# Designing a nanobody against a Hymenobacter DUF2314 protein

The target is a DUF2314 domain-containing protein from Hymenobacter.

Target sequence: MYSIESNDPEMTLAIKRGKASFSQFLSAMQQQDSANSNFAVKVHYDDGEQVEHIWLSNLTVENSQLYGVVDNVPEFTKQVKEGQKVKVDTSLVTDWNYTRGKKLIGGYTIKLLRERMTPAERTEFDESTGWEIE

Starting nanobody, numbered sequentially along the chain: QVQLQESGGGLVQAGGSLRLSCAASGNTSRIYEMGWYRQAPGKEREFVAGILLTSTRYADSVKGRFTISRDNAKNTVYLQMNSLKPEDTAVYYCAALNVFTGNEYWGQGTQVTVSS

Predicted structure:
Amino acid sequence: MYSIESNDPEMTLAIKRGKASFSQFLSAMQQQDSANSNFAVKVHYDDGEQVEHIWLSNLTVENSQLYGVVDNVPEFTKQVKEGQKVKVDTSLVTDWNYTRGKKLIGGYTIKLLRERMTPAERTEFDESTGWEIE
Amino acid sequence: QVQLQESGGGLVQAGGSLRLSCAASGNTSRIYEMGWYRQAPGKEREFVAGILLTSTRYADSVKGRFTISRDNAKNTVYLQMNSLKPEDTAVYYCAALNVFTGNEYWGQGTQVTVSS
């Protein structure tokens, strides 16, 4: 098992890939193709002492602004609560994903952490999530 | 909020055994990788053992001597340490990684001292 440490160039690259490809995510969401579902973005919250990453789901566009619902329980930040609808500051997005059937699209930071698993762990992870990951 | 509390540390003679416990509290609705790390004085923190779902892995230095296990009903992870050596002396930390967010959570540590 690998711990993520302060100098993690692979994670930095995964975040950069997510940021650089965010227009792909938005286009897929706007197409409203019924084969695509489970659209989510990961944002970071920084309170000056700690950075915490939060997934937002149930994304909507209202008045040309992106909104999402906090989809994991915040452990440190007081800025948001689980289930809260928030405006997405796109400059804070560090990853995104959606599924097409079982296939996970995007999820660069998830895929990186999965690649650090053993083959047995990856098999259990894929079975537990139901995702096909290439 | 995930909080981790280690217990079971102490002083033991070489060749002896200890069992560390790590109780996790808070919302753990996501898959978490749980593990043990240790830090000896003047050294960097190092991986000891980890468990994800049912899969386990170990640092080479502890294989065959240490066993990690999980009791999901108690939300607790254990490290059984057998055949202890003076070089196992360290502060042992329980850790959790949320594999979806990448957020890491650490306990306060428990001291293990192995005397010769």

All structures here are computed, and every binding outcome is judged from those models rather than measured.

## 1. p.Thr101Ala and p.Gly102Asn

In the binder's CDR3, Thr101 rests against target His53 and hydrogen-bonds through its backbone to Lys42, while Gly102 grazes target Ile4 and Leu113. Compared with the parent sequence, the double replacement produces much looser predicted binding. The model finds no reliable placement for the mutant, and either change could be responsible.

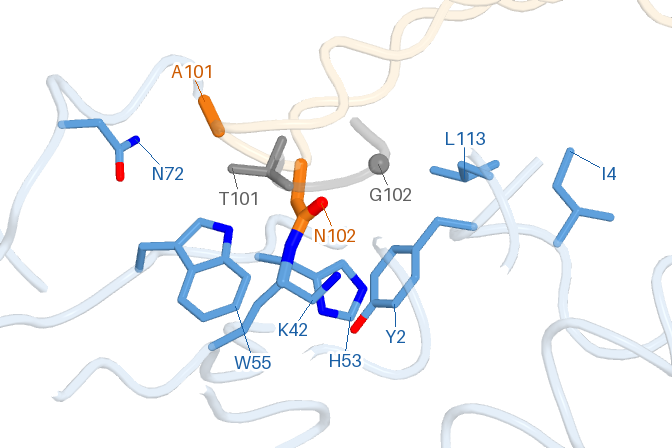
Binder p.Thr101Ala and p.Gly102Asn near target Lys42, His53 and Leu113, with old side chains gray, new ones orange and target residues blue. In every panel, a dashed line is a polar contact in that particular model; the discussion ignores those that don't recur across predictions.

## 2. p.Ser55Lys

Binder Ser55, in CDR2, lies against target Glu121 and hydrogen-bonds to Glu124. According to the model, lysine here decreases binding. It only brushes target Arg116 and Glu121, and the nanobody shifts, losing its Val2 and Asn27 contacts while gaining others. A long, positive side chain may sit poorly beside Arg116. The parent sequence stays.

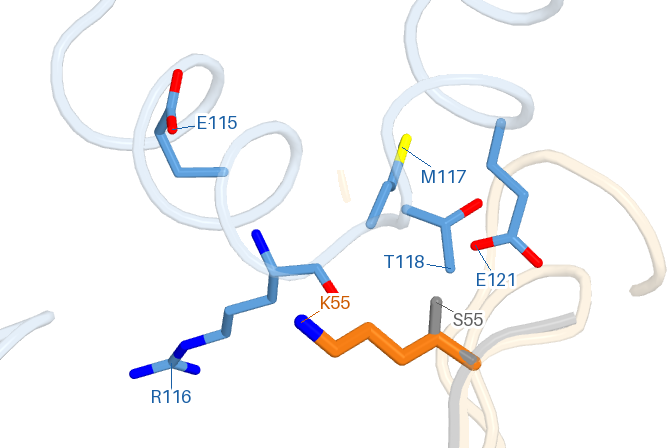
Binder p.Ser55Lys near target Arg116 and Glu121, with the old binder laid onto the new pose.

## 3. p.Val99Ile

Binder Val99, in CDR3, nestles against target Met117 and Phe125. Relative to the parent sequence, the mutant is predicted to bind about the same. Isoleucine touches the same residues, so this hydrophobic patch seems to accept either branched side chain. Elsewhere, new contacts appear and binder Ser55 loses its hydrogen bonds to target Glu124. The replacement is not kept.

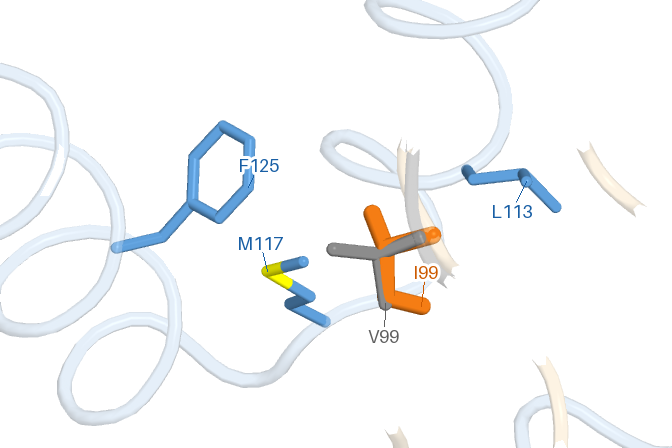
Binder p.Val99Ile beside target Leu113, Met117 and Phe125.

## 4. p.Leu53Arg, p.Val99Ile and p.Gly102Thr

Binder Leu53, in CDR2, leans on target Glu124, Val99 meets target Met117 and Phe125, and Gly102 makes almost no contact. The predicted effect of replacing all three is favorable, and this mutant becomes the parent sequence.

The pose shifts. Arg53 forms a salt bridge with target Glu124, and Ile99 sits against Leu113 and Phe125. Thr102 hydrogen-bonds to target Glu5 and Lys42 and touches Met11, while binder Tyr32 gains contacts with target Leu113 and Met117. Threonine's hydroxyl can both donate and accept hydrogen bonds, which plausibly suits a spot between opposite charges, but the gain cannot be assigned to one replacement.

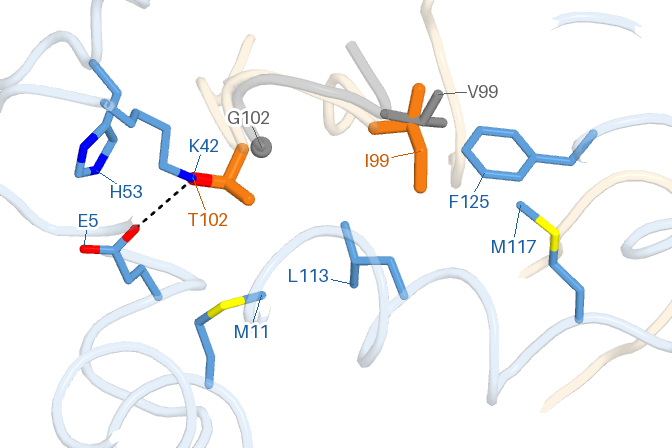
Binder p.Val99Ile and p.Gly102Thr among target Glu5, Met11, Lys42, Leu113 and Phe125.

## 5. p.Leu52Phe, p.Phe100Arg and p.Tyr105Ile

Binder Leu52 touches target Met117, Phe100 fits against target Phe125, Thr129 and Trp131, and Tyr105 lies on target Glu75 and Phe76, hydrogen-bonding to the former. Together, the replacements severely compromise predicted affinity.

Phe52 still meets Met117, but Arg100 leaves the aromatic cluster for target Trp55 and a salt bridge with Asp71. Ile105 keeps the packing without the hydrogen bond, and binder Tyr32 loses its hold on target Leu113 and Met117. The new charge pair probably cannot repay these losses. The mutant is dropped.

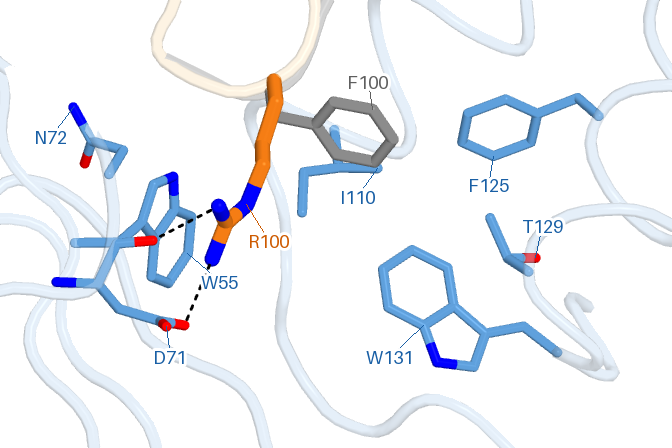
Binder p.Phe100Arg with target Trp55, Asp71, Phe125 and Trp131.

## 6. p.Leu52Gln, p.Phe100Tyr and p.Asn103His

Binder Leu52 and Phe100 make the hydrophobic contacts just described, while Asn103 lies along the target strand at Glu52 and His53, hydrogen-bonding to the His53 backbone. For this mutant, predicted affinity declines steeply, and no dependable complex emerges. Polar groups at nonpolar contacts or a disturbed strand contact could each explain it.

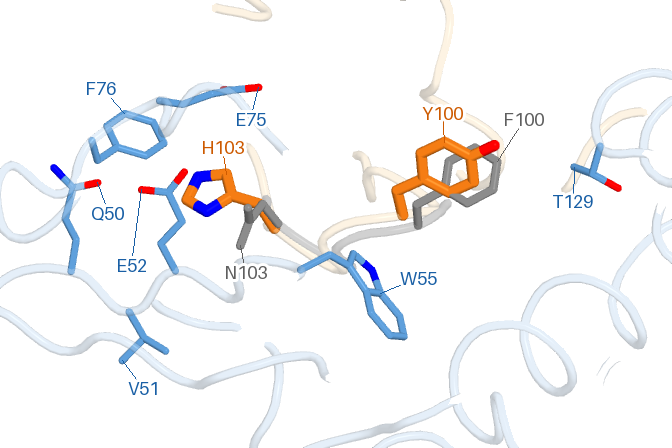
Binder p.Phe100Tyr and p.Asn103His near target Glu52, Trp55 and Phe76.

## 7. p.Arg30Ser, p.Asn98Asp and p.Thr102Asp

Binder Arg30 now has no lasting target contact, Asn98 skims target Leu113, and Thr102 bridges target Glu5 and Lys42. These replacements produce looser predicted binding than the parent sequence. Ser30 and Asp98 engage no more than their predecessors. Asp102 gains a salt bridge with Lys42 but brings its negative charge close to Glu5, and neighboring binder residues Thr101 and Asn103 lose contacts. That repulsion is a likely contributor.

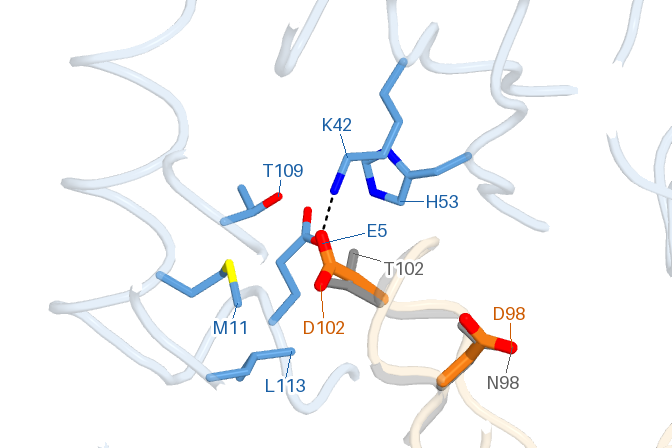
Binder p.Thr102Asp and p.Asn98Asp near target Glu5, Lys42 and Leu113.

## 8. p.Leu52Val and p.Thr54Leu

In CDR2, binder Leu52 covers target Met117, and Thr54 hydrogen-bonds to target Glu121 through both backbone and side chain. In the model, this pair decreases binding. The shorter Val52 scarcely reaches Met117, Leu54 keeps only the backbone bond, and binder Arg53 loses its own backbone bond to Glu121. The loop probably misses both the longer hydrophobic side chain and the hydroxyl.

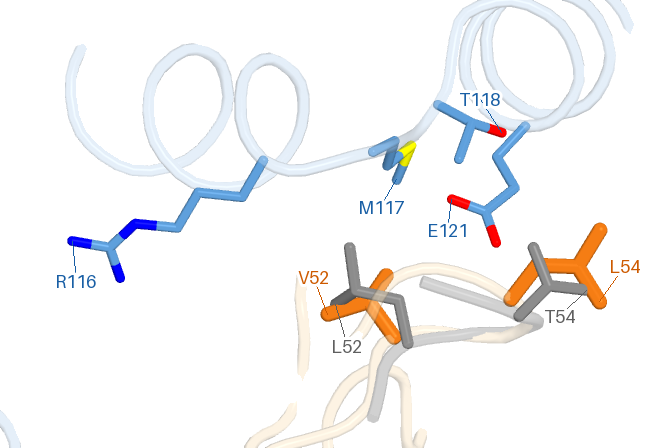
Binder p.Leu52Val and p.Thr54Leu beside target Met117 and Glu121.

## 9. p.Thr101Tyr

Binder Thr101 now engages target Lys42 through its backbone alone. Relative to the parent sequence, the tyrosine mutant is expected to bind far worse, and it cannot be docked with confidence. A backbone contact does not explain such sensitivity. Threonine may help shape the loop, which would also fit the earlier result with alanine.

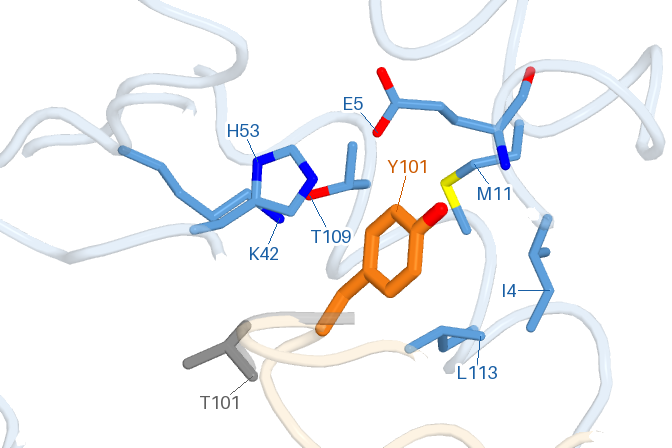
Binder p.Thr101Tyr near target Lys42 and His53.

## 10. p.Glu104Pro

Binder Glu104 lies along the target's N-terminal segment, touching Ser3 and Ile4 and hydrogen-bonding to Ser3 and the backbone of Ile4 and Glu5. The predicted effect of proline is strongly detrimental, leaving the pose uncertain. Proline has no carboxylate to accept those bonds, and its ring may also distort CDR3.

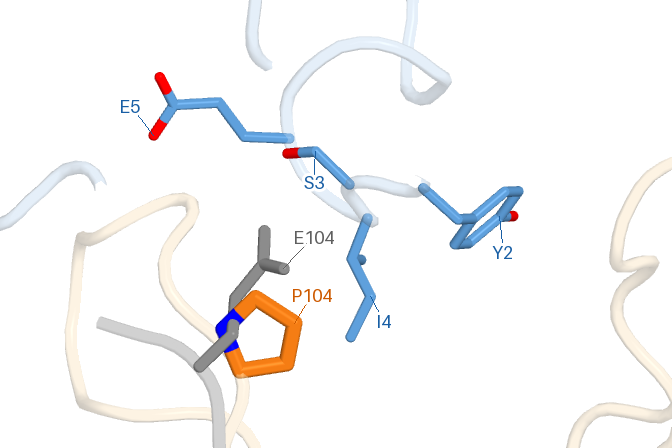
Binder p.Glu104Pro beside target Ser3, Ile4 and Glu5, with the mutant laid onto the earlier design's pose.

## 11. p.Thr102Trp

Binder Thr102 sits among target Glu5, Met11 and Lys42. Tryptophan here sharply compromises predicted affinity, and the model offers no trustworthy arrangement of the chains. The indole is probably too large for the space and cannot reproduce the hydroxyl's bridging role.

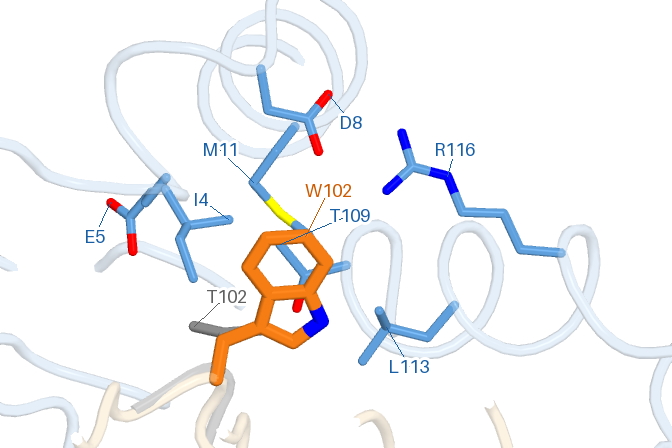
Binder p.Thr102Trp near target Glu5, Met11 and Leu113.

## 12. p.Thr28Ile and p.Arg30Ser

Neither Thr28 nor Arg30, both in the binder's CDR1, touches the target consistently. For this mutant, predicted affinity improves, and it becomes the parent sequence. Ile28 and Ser30 also stay clear of the target, so contacts do not explain the gain, though an effect on loop conformation is conceivable.

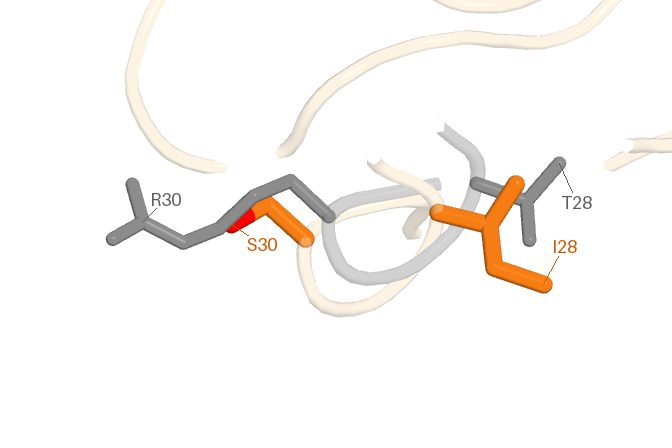
Binder p.Thr28Ile and p.Arg30Ser, with no target residue close enough to draw.

## 13. p.Leu97Asn and p.Glu104Ser

In CDR3, binder Leu97 presses against target Leu113, and Glu104 holds the target's N-terminal segment. Compared with the parent sequence, the pair produces far looser predicted binding, with no well-defined pose. Asparagine is a poor partner for leucine, and serine is probably too short to make glutamate's hydrogen bonds, but their effects cannot be separated.

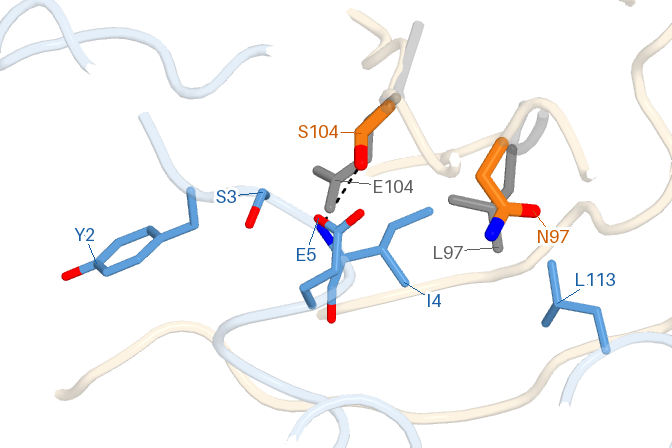
Binder p.Leu97Asn and p.Glu104Ser near target Ser3, Ile4, Glu5 and Leu113.

## 14. p.Tyr32Ala, p.Leu97Val and p.Glu104Leu

Binder Tyr32 lies on target Leu113 and Met117 and hydrogen-bonds to the Leu113 backbone. Leu97 also touches Leu113, and Glu104 bonds to target Ser3, Ile4 and Glu5. According to the model, these replacements greatly decrease binding.

Ala32 hardly reaches Leu113, and Val97 contacts target Ile4 instead. Leu104 still touches Ser3 and Ile4 but makes no hydrogen bonds, and binder Thr102 loses its bond to Glu5. This suggests that packing alone is insufficient at position 104, although the thinner cover over Leu113 may also matter.

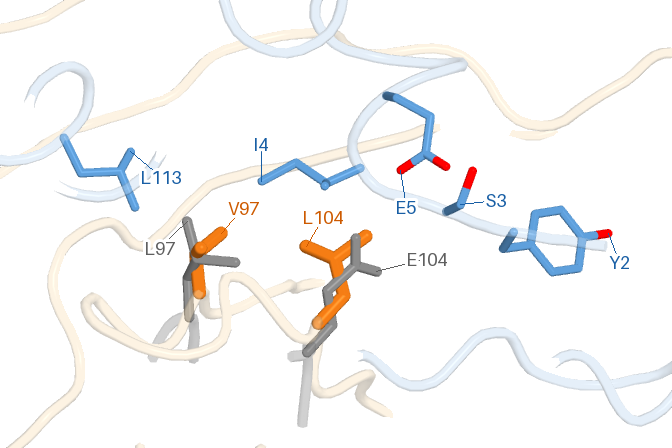
Binder p.Glu104Leu and p.Leu97Val beside target Ser3, Ile4 and Leu113.

## 15. p.Ser55Arg, p.Glu104Arg and p.Tyr105Ala

Binder Ser55 is in slight contact with target Thr118 and Glu121, Glu104 grips the target's N-terminal backbone, and Tyr105 rests on target Glu75 and Phe76. The mutant is predicted to bind far worse than the parent sequence and has no convincing pose. Arg104 offers hydrogen-bond donors where acceptors seem needed, Ala105 lacks the ring, and Arg55 resembles the lysine tried earlier, so any of them could contribute.

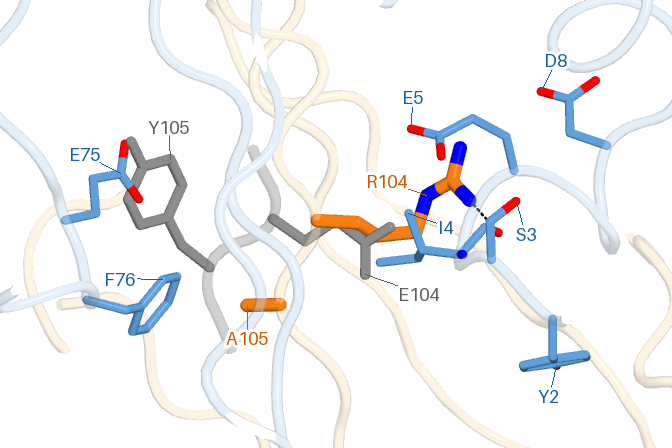
Binder p.Glu104Arg and p.Tyr105Ala with target Ser3, Ile4, Glu75 and Phe76.

## 16. p.Arg53Leu

This replacement restores the binder's original residue. Arg53 forms a salt bridge with target Glu124, lies against Glu121 and bonds to it through the backbone. The predicted effect is favorable, and the mutant becomes the parent sequence.

Leu53 settles against target Met117 and Glu121. Binder Glu33 gains a salt bridge with target Arg116, and binder Ser55 bonds to the Arg116 backbone, although binder Tyr32 loses its contacts and Arg57 approaches the like charge of Arg116. Covering methionine may be worth more than a salt bridge that competes with water. In hindsight, mutant 4 probably gained through its CDR3 replacements.

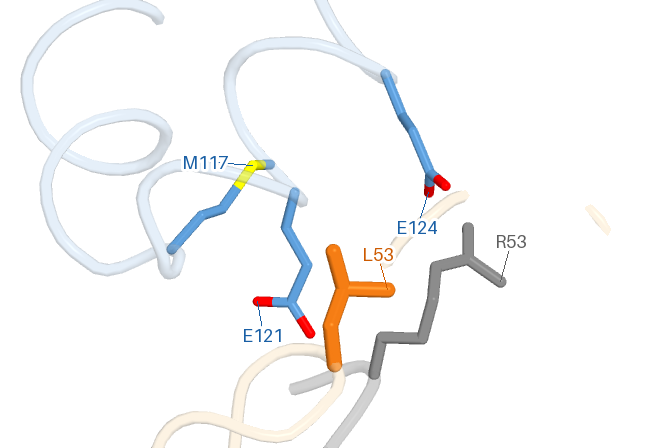
Binder p.Arg53Leu beside target Met117, Glu121 and Glu124.

## 17. p.Phe100Ser

Binder Phe100 sets its ring against target Phe125, Thr129 and Trp131 and its backbone against Trp55. Serine compromises predicted affinity, so the parent sequence stays. The backbone hydrogen bond to Trp55 survives while the ring's contacts vanish, which points to hydrophobic packing as phenylalanine's contribution.

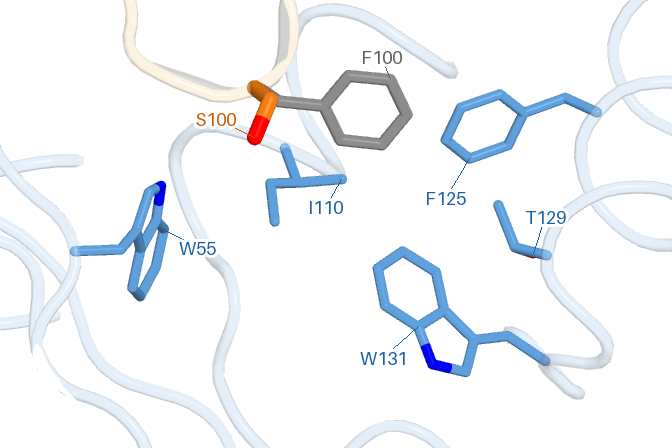
Binder p.Phe100Ser near target Trp55, Phe125, Thr129 and Trp131.

## 18. p.Glu33Tyr, p.Thr102Lys and p.Tyr105Leu

Binder Glu33 pairs with target Arg116, Thr102 bridges target Glu5 and Lys42, and Tyr105 engages target Glu75 and Phe76. For this mutant, predicted affinity falls sharply, and the model cannot settle on a complex. Losing the salt bridge, placing lysine beside Lys42 and removing the tyrosine hydroxyl are all plausible causes.

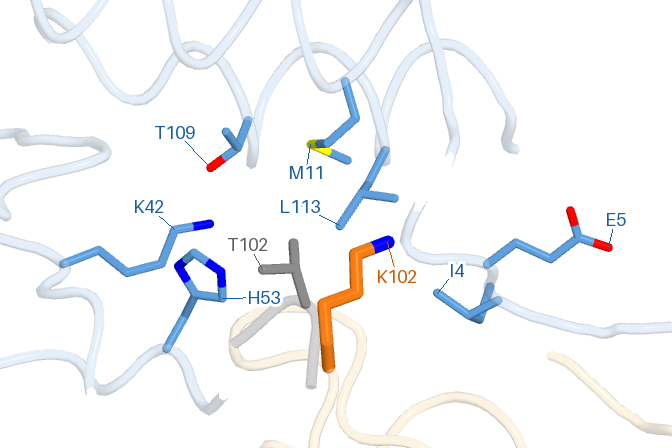
Binder p.Thr102Lys among target Glu5, Met11 and Lys42.

## What the target favors

The best design is mutant 16, which carries p.Thr28Ile, p.Arg30Ser, p.Val99Ile and p.Gly102Thr. It is predicted to bind far better than the starting nanobody, with a confidently modelled interface.

Final sequence: QVQLQESGGGLVQAGGSLRLSCAASGNISSIYEMGWYRQAPGKEREFVAGILLTSTRYADSVKGRFTISRDNAKNTVYLQMNSLKPEDTAVYYCAALNIFTTNEYWGQGTQVTVSS

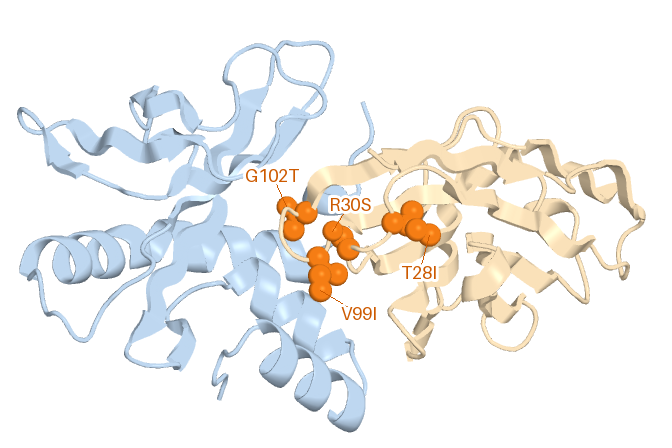
The whole final complex, with the target pale blue, the binder pale orange and side chains that differ from the start as orange spheres.

The predictions favor an interface carried by CDR3. Its hydrophobic part consists of binder Leu97 against target Ile4 and Leu113, Ile99 against Leu113 and Phe125, and Phe100 against Phe125, Thr129 and Trp131. Its polar part pairs binder Thr101 with target Lys42, a small, neutral Thr102 with Glu5 and Lys42, Asn103 with the His53 backbone, Glu104 with the N-terminal backbone, and Tyr105 with Glu75. Single replacements support positions 100, 101, 102 and 104 directly, whereas the case for 97, 103 and 105 rests on combined changes.

Around the target's Arg116, Met117 and Glu121, the models favor leucines at binder positions 52 and 53, a hydroxyl at 54, a small residue at 55 and an acid at 33. Ile28 and Ser30 help as a pair without an evident contact.

The predictions argue against bulk at binder positions 101 and 102, charge at 102, long basic side chains at 53 and 55, and giving up the ring at 100 or the carboxylate at 104. In these models, a new salt bridge is a poor trade for close hydrophobic packing or well-placed hydrogen bonds.